# Side-chain review of a minibinder against an SRPBCC family protein

A cysteine, the second of an adjacent pair, ends the chain of this bacterial SRPBCC family protein and marks one edge of the binding site. The starting design, a helical minibinder of 94 residues, lies against it and the helix that precedes it. All structures here are computed, so every effect on binding is a prediction rather than a measurement.

Target sequence: MNRIRHTEKFQISRPVDVVFPLFSPEGEKDWVPGWDYKNIMEGTILREDYVFVTESHDHAAEEAIWIVKRYEPESYCVDFYKVEAGEKVGVVSVRCVPVSDGETEVWVTYEYIALTEKGRRFVETFTEGAYKEFIGEWKRLLETYFLAVECC

Starting binder: SRRKRMRALMRKYGRLFWDIIEAIMERTGLSRKDAQKVVADAYKEELPKAKNEEETLIRLFKDLAERTGDPEIYDIALELYKAALERLKHPRYH

Predicted structure:
């Protein structure tokens, strides 16, 4: 199996204009523990073709290169390519849907395309169940972030 | 800063804070939003009075029992804290 794609969704009891910006390299600093990125380009304003780099936290690849594939903030859509040389290419898509003034539904799609045998082994373990747990953790981290913002 | 310290502690113990909020909802009948406000107000008041993480949480649990008028809230929160400490020995997240 060289390719796999999963979609999961969850709701956050916050307005979409507050939720959507969190799905960016700067925004993830606020809610993803240990997140950092290397800003290769001038400025931090996200845009189509913006490039940044993150360190691999699984030691399987050297670094991940991220390229903003699509950026449509007025429609609350952002897509990234994630390139892990010698392993796999990911396509990460986030769409936020305003359910009401104070509630946002977040749709997250990860697609992986294996480049090598190492990538194929990862794809084999990237099951629907593993993905549900992964996106479930996104929801828990975001809820904790918003609780902290409300509290502080 | 104080805000950063408050947010960092809440992120570390995120499940604990949510478990306490739910326990307050169950025992008081408050909505999730109102229970969150009760916990947030207590936390804001108690964090500056404490010297460290453990003292902050113990003060918070006592404050919550007083605010709710329910002394069992302290015992419940303390048991939830013990469980949180066990979970932190083996953290798993992405």
């Amino acid at each position: 199996m060289n390719r796999i794609r999963h979609t999961e969704k969850f709701q956050i009891s916050r307005p979409v204009d507050v939720v959507f910006p969190l799905f960016s390299p700067e925004g993830e600093k606020d809610w993803v523990p240990g997140w950092d990125y290397k800003n290769i380009m001038e400025g931090t304003i996200l845009r189509e073709d913006y490039v940044f780099v993150t360190e691999s936290h699984d030691h399987a690849a050297e670094e991940a290169i991220w390229i903003v594939k699509r950026y449509e903030p007025e429609s609350y859509c952002v897509d990234f390519y994630k390139v892990e040389a010698g392993e796999k290419v990911g396509v990460v898509s986030v769409r936020c849907v305003p359910v009401s003034d104070g509630e946002t539904e977040v749709w997250v799609t990860y697609e992986y395309i294996a480049l090598t045998e190492k990538g194929r082994r990862f794809v084999e373990t990237f099951t629907e169940g593993a993905y549900k747990e992964f996106i479930g953790e996104w929801k828990r981290l975001l809820e904790t972030y918003f609780l902290a913002v409300e509290c502080c | 800063s104080r805000r950063k310290r408050m947010r960092a502690l809440m992120r570390k113990y995120g499940r604990l804070f949510w478990d306490i909020i739910e326990a307050i909802m169950e025992r008081t009948g408050l909505s999730r939003k109102d229970a969150q406000k009760v916990v947030a107000d207590a936390y804001k008041e108690e964090l500056p009075k404490a010297k460290n993480e453990e003292e902050t949480l113990i003060r918070l649990f006592k404050d919550l029992a007083e605010r709710t008028g329910d002394p069992e809230i302290y015992d419940i929160a303390l048991e939830l804290y013990k469980a949180a400490l066990e979970r932190l020995k083996h953290p798993r997240y992405h």

## The terminal cysteines and the adjoining helix

One would expect the p.Lys44Met variant to bind more weakly than the starting design. Lys44, on binder helix 3, rests against target Cys151 and hydrogen-bonds to its backbone. Methionine cannot donate that bond, which may matter in this background, but the variant has no reliable pose to inspect and is set aside.

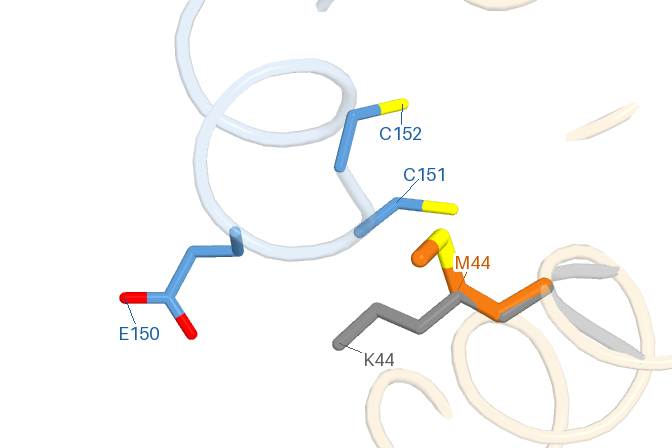
The p.Lys44Met change is laid onto the earlier pose, with the old side chain gray, the new one orange, and target Glu150, Cys151 and Cys152 blue. These views use one predicted model apiece and draw its polar contacts as dashes; a bond that most other predictions lack is treated as absent in the text.

As a variant of the starting design, p.Trp18Tyr with p.Tyr43Phe is predicted to be a much stronger binder. On binder helix 2, Trp18 lies against target Glu143 and Leu147, whereas Tyr18 meets Arg140 and Glu143. Phe43, on helix 3, loses the tyrosine's contact with target Cys151. Binder Arg3 and Arg11 gain hydrogen bonds to the backbones of target Cys152 and Lys29, respectively. A smaller, more polar ring at position 18 may suit its charged neighbors, though neither change is tested alone. Both are carried forward in the best design so far.

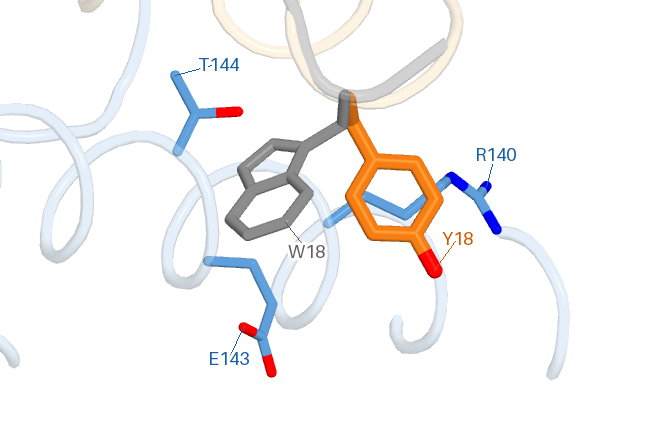
The p.Trp18Tyr change is shown beside target Arg140, Glu143 and Thr144.

The binder with p.Arg3Val and p.Tyr18Asn should bind far less avidly than the best design so far. No dependable pose emerges. Valine on helix 1 cannot reproduce the Arg3 bond to target Cys152, and asparagine offers less surface to target Arg140 and Glu143, so either loss could contribute.

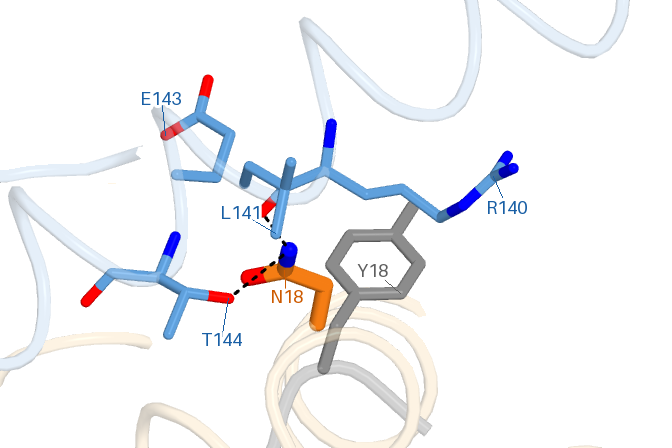
The p.Tyr18Asn change appears with target Arg140, Leu141, Glu143 and Thr144.

## Helix 2, the tail and the flanking helices

Four changes are made together: p.Lys12Met, p.Gly14Leu, p.Gln36Tyr and p.Tyr93Thr. The predicted outcome is a steep decline in binding. Beforehand, binder Lys12 grazes target Pro33, the Gly14 backbone bonds to target Thr144, Gln36 touches target Leu147, and Tyr93 in the tail loop covers target Val32, Pro33, Glu137 and Leu141. Leucine may crowd the close approach that glycine allows, but the variant cannot be placed with confidence.

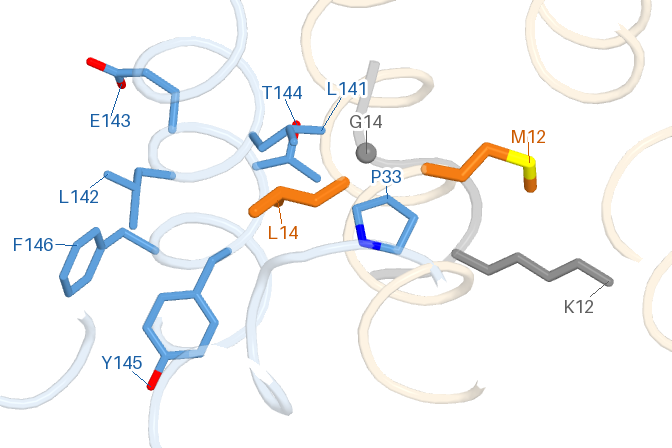
The p.Gly14Leu and p.Lys12Met changes are laid onto the earlier pose near target Pro33, Leu141 and Thr144.

Modeling p.Arg15Tyr suggests much poorer binding. Arg15, on binder helix 2, forms a salt bridge with target Glu137 despite the nearby positive charge of target Arg140. Tyrosine hydrogen-bonds to that glutamate and still touches the arginine, but the binder shifts and its Arg3 loses the bond to target Cys152. A neutral hydrogen bond seems a poor substitute for the charge pair.

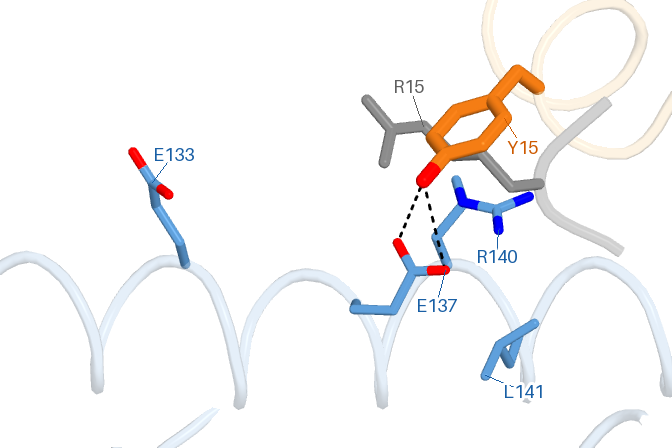
The p.Arg15Tyr change is drawn with target Glu133, Glu137, Arg140 and Leu141.

One would expect the variant with p.Lys44Gly and p.Tyr93Arg to bind far more weakly than the best design so far. Gly44 gives up target Cys151, while Arg93 leaves the largely nonpolar patch around target Val32, Pro33 and Leu141. Neither finds a lasting partner, and the binder shifts, plausibly because two separate anchors loosen at once.

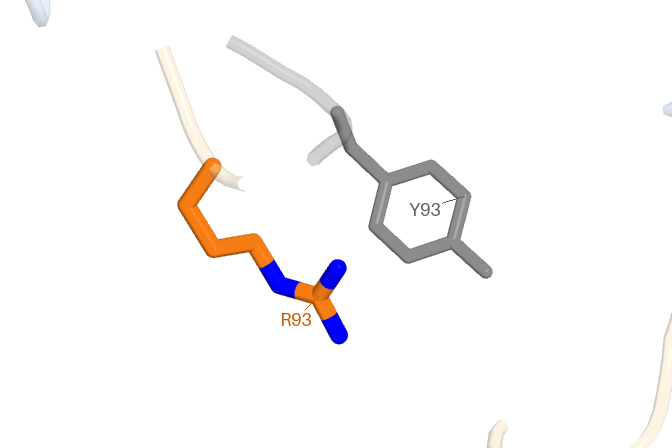
The p.Tyr93Arg change is shown in the new pose, with no target residue near enough to draw.

As a variant of the best design so far, the combination of p.Arg3Lys, p.Met6Lys, p.Gly14Ser and p.His90Lys is predicted to be a much weaker binder. Binder Arg3 and Met6 originally hold target Cys152, Gly14 meets target Thr144, and His90 has no regular partner. Charge at position 6 or bulk at position 14 could be responsible, but there is no trustworthy pose to check.

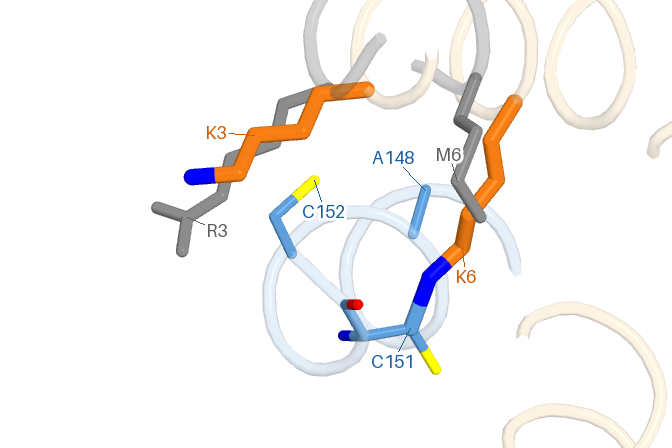
The p.Met6Lys and p.Arg3Lys changes appear beside target Ala148, Cys151 and Cys152.

The binder with p.Arg3Met, p.Lys12Asn, p.Gln36Asp and p.Pro91Lys should bind far less avidly than the best design so far. Met3 still touches target Cys152 but loses the hydrogen bond, while Asn12 and Lys91 let go of target Pro33 and His57, respectively. In the shifted pose, Asp36 trades target Leu147 for a salt bridge with target Arg14. Repulsion from nearby target Glu143 may offset that gain.

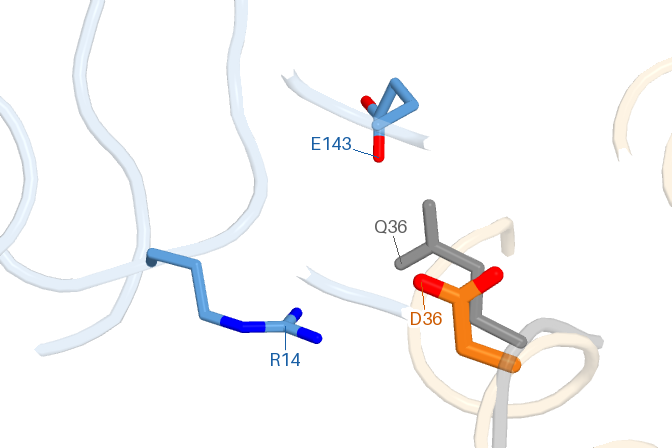
The p.Gln36Asp change is shown with target Arg14 and Glu143.

Two acidic side chains are introduced by p.Arg15Glu and p.His94Glu. The computed outcome is a large decline in binding. Glu15 loses the bridge to target Glu137 and only brushes target Arg140. Binder His94 hydrogen-bonds to target Glu28, Tyr110 and Lys82, amid target Trp35, Trp66 and Trp138, whereas Glu94 keeps no stable contact as the binder moves. Both replacements probably suffer from facing target glutamates.

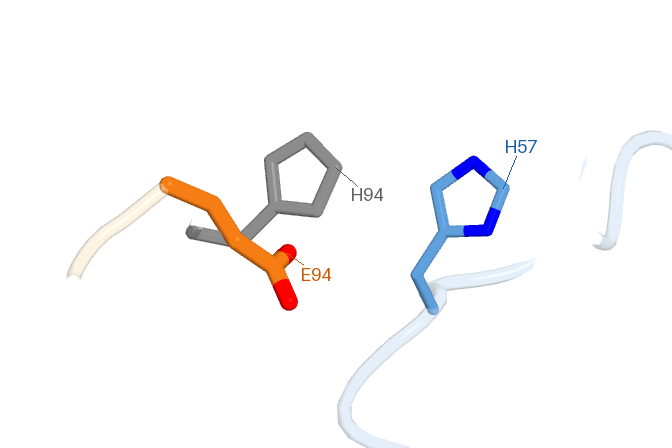
The p.His94Glu change is shown in the new pose with target His57.

## Helix 1 and the target's Lys29 region

Modeling p.Arg3Trp, p.Arg11Thr, p.Arg15Lys and p.Tyr18Lys together suggests much poorer binding. Binder Arg11 bonds to the backbones of target Lys29, Val32 and Trp35, a reach threonine probably lacks. The other changes replace partners of target Cys152, Glu137 and Arg140. With the pose uncertain, no single cause stands out.

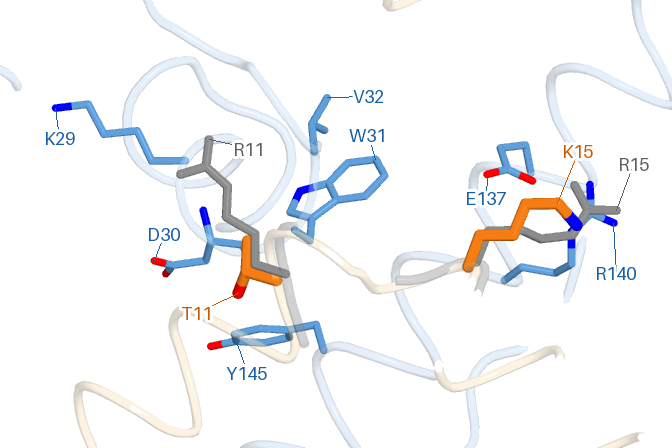
The p.Arg11Thr and p.Arg15Lys changes appear with target Lys29, Asp30, Trp31, Glu137 and Arg140.

One would expect the variant with p.Arg11Lys, p.Gln36Met, p.Ile73Leu and p.Glu79Gln to bind far more weakly than the best design so far. Of the arginine's backbone bonds, Lys11 keeps only the one to target Lys29. Met36 retains target Leu147 and extends to Cys151, while binder Lys44 loses its bond to that cysteine. Positions 73 and 79, on binder helix 5, remain off the interface.

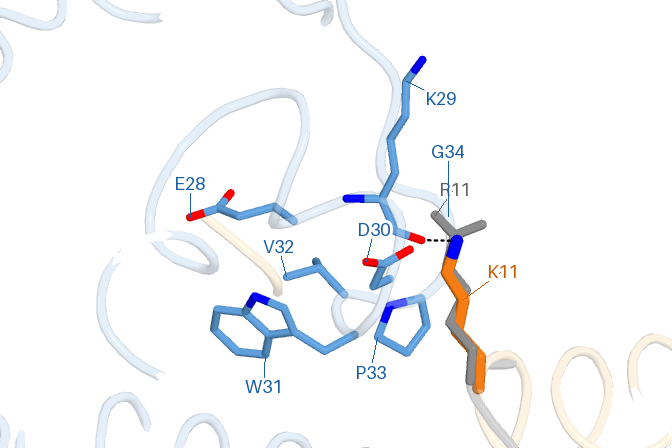
The p.Arg11Lys change is drawn against the target stretch from Glu28 to Gly34.

As a variant of the best design so far, p.Arg11Lys alone is predicted to be a stronger binder, and it is carried forward. Lysine keeps the bond to target Lys29 and lies against target Asp30 and Trp31, but drops the bonds to target Val32 and Trp35. These contacts do not explain the gain. The result does suggest that the preceding decline involves the accompanying changes.

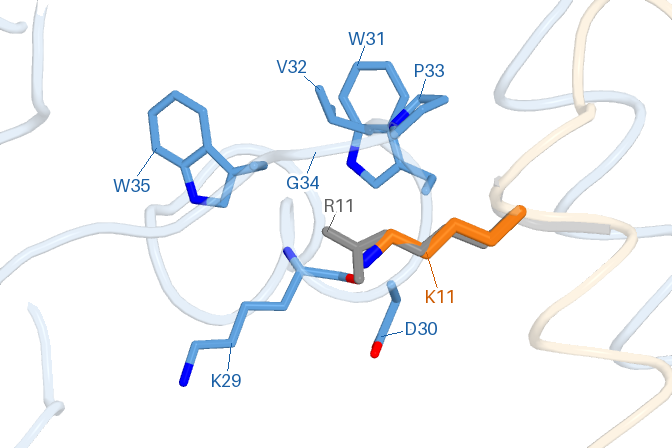
The p.Arg11Lys change is drawn against the target stretch from Lys29 to Trp35.

The binder with p.Met10Phe, p.Lys37Asn, p.Lys82Glu and p.Arg87Asn should bind far less avidly than the best design so far. Of these binder residues, only Met10 consistently touches the target, at Thr144, Leu147 and Ala148. A rigid ring may fit there less well than flexible methionine, although no reliable pose confirms this and the other changes also remove positive charge.

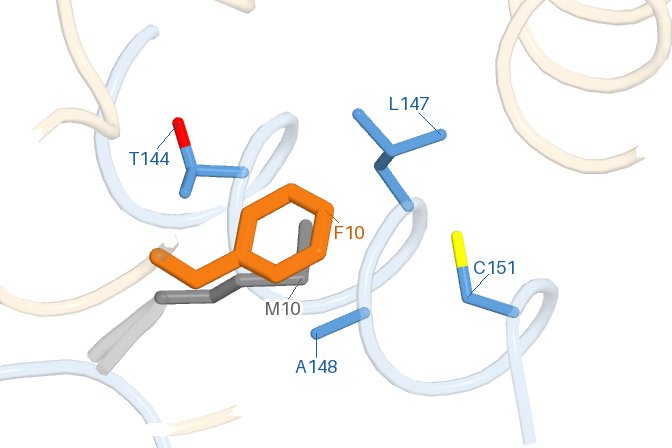
The p.Met10Phe change appears with target Thr144, Leu147, Ala148 and Cys151.

## Helix 3 and the tip of the tail

The binder receives p.Phe43Tyr, p.Lys44Met, p.Leu47Phe and p.Arg92Ile. The predicted outcome is an improvement in binding, and all four are carried forward. The restored Tyr43 touches target Cys152, Met44 rests on target Cys151 without lysine's hydrogen bond, and position 47 stays out of contact. Arg92 sits near the like charge of target Lys88, whereas Ile92 settles against target Phe134 and Glu137. Binder Arg7 also gains bonds to the backbones of target Val149 and Cys152. These gains may compensate for p.Lys44Met, which is unfavorable alone in the starting design, but no single change can take the credit.

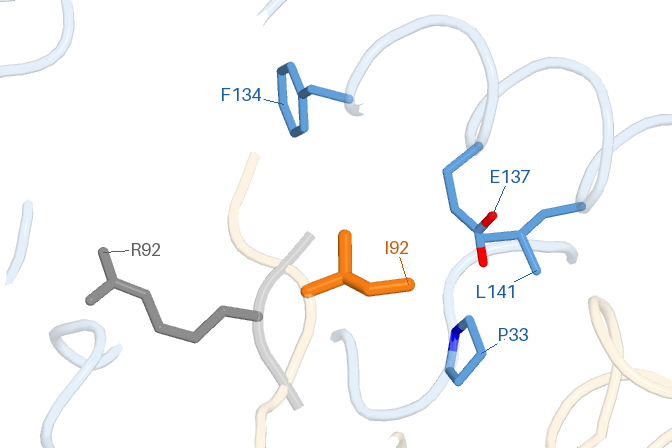
The p.Arg92Ile change is shown with target Pro33, Phe134, Glu137 and Leu141.

Modeling p.His94Phe suggests essentially unchanged binding, so histidine stays. Binder His94 here hydrogen-bonds to target Glu28 and Trp138. Phenylalanine instead lies against target Phe122, Phe126 and Ala130, keeps target Phe134, and bonds through its backbone to target Lys82 and Tyr112. Nonpolar packing apparently balances the lost polar contacts.

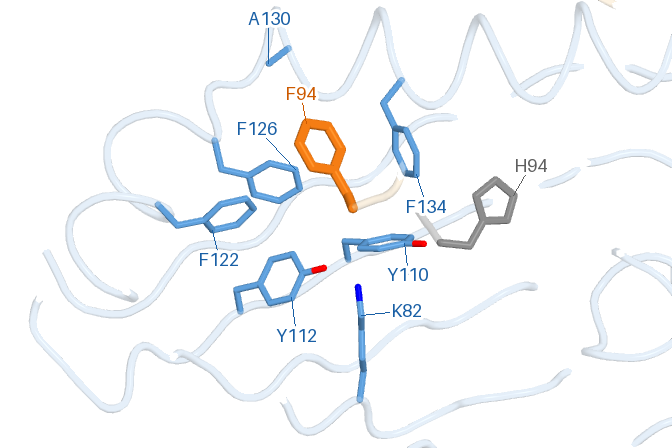
The p.His94Phe change appears with target Lys82, Tyr112, Phe122, Phe126 and Phe134.

## The whole interface

The best design overall differs from the start by p.Arg11Lys, p.Trp18Tyr, p.Lys44Met, p.Leu47Phe and p.Arg92Ile. It is predicted to bind far more strongly, with a confidently modeled interface.

Final binder: SRRKRMRALMKKYGRLFYDIIEAIMERTGLSRKDAQKVVADAYMEEFPKAKNEEETLIRLFKDLAERTGDPEIYDIALELYKAALERLKHPIYH

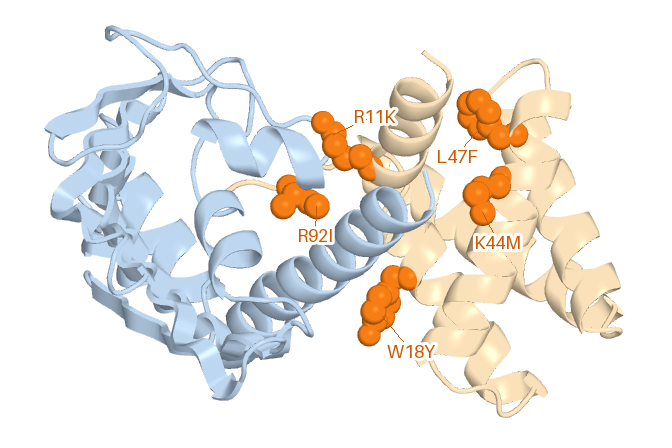
The final complex shows the target in pale blue and the binder in pale orange, with side chains that differ from the start as orange spheres.

The predictions favor a binder that follows the target's last helix and also reaches its aromatic pocket. Binder Arg3, Met6, Arg7, Tyr43 and Met44 surround the terminal cysteines, combining packing with hydrogen bonds from Arg7. Along the helix, the favored set is flexible Met10, tiny Gly14, Arg15 paired with target Glu133 and Glu137, and Tyr18 against target Arg140 and Glu143. In the tail, it is nonpolar Ile92, aromatic Tyr93, and either histidine or phenylalanine at position 94.

Single changes support lysine over arginine at binder position 11, arginine over tyrosine at 15, and the tolerance at 94. The choice at 44 appears to depend on context, and the remaining preferences rest on grouped changes or contacts alone. With that caution, the predictions argue against acidic side chains at binder positions 15, 36 and 94, extra bulk at 10 and 14, and loss of the rings at 18 and 93.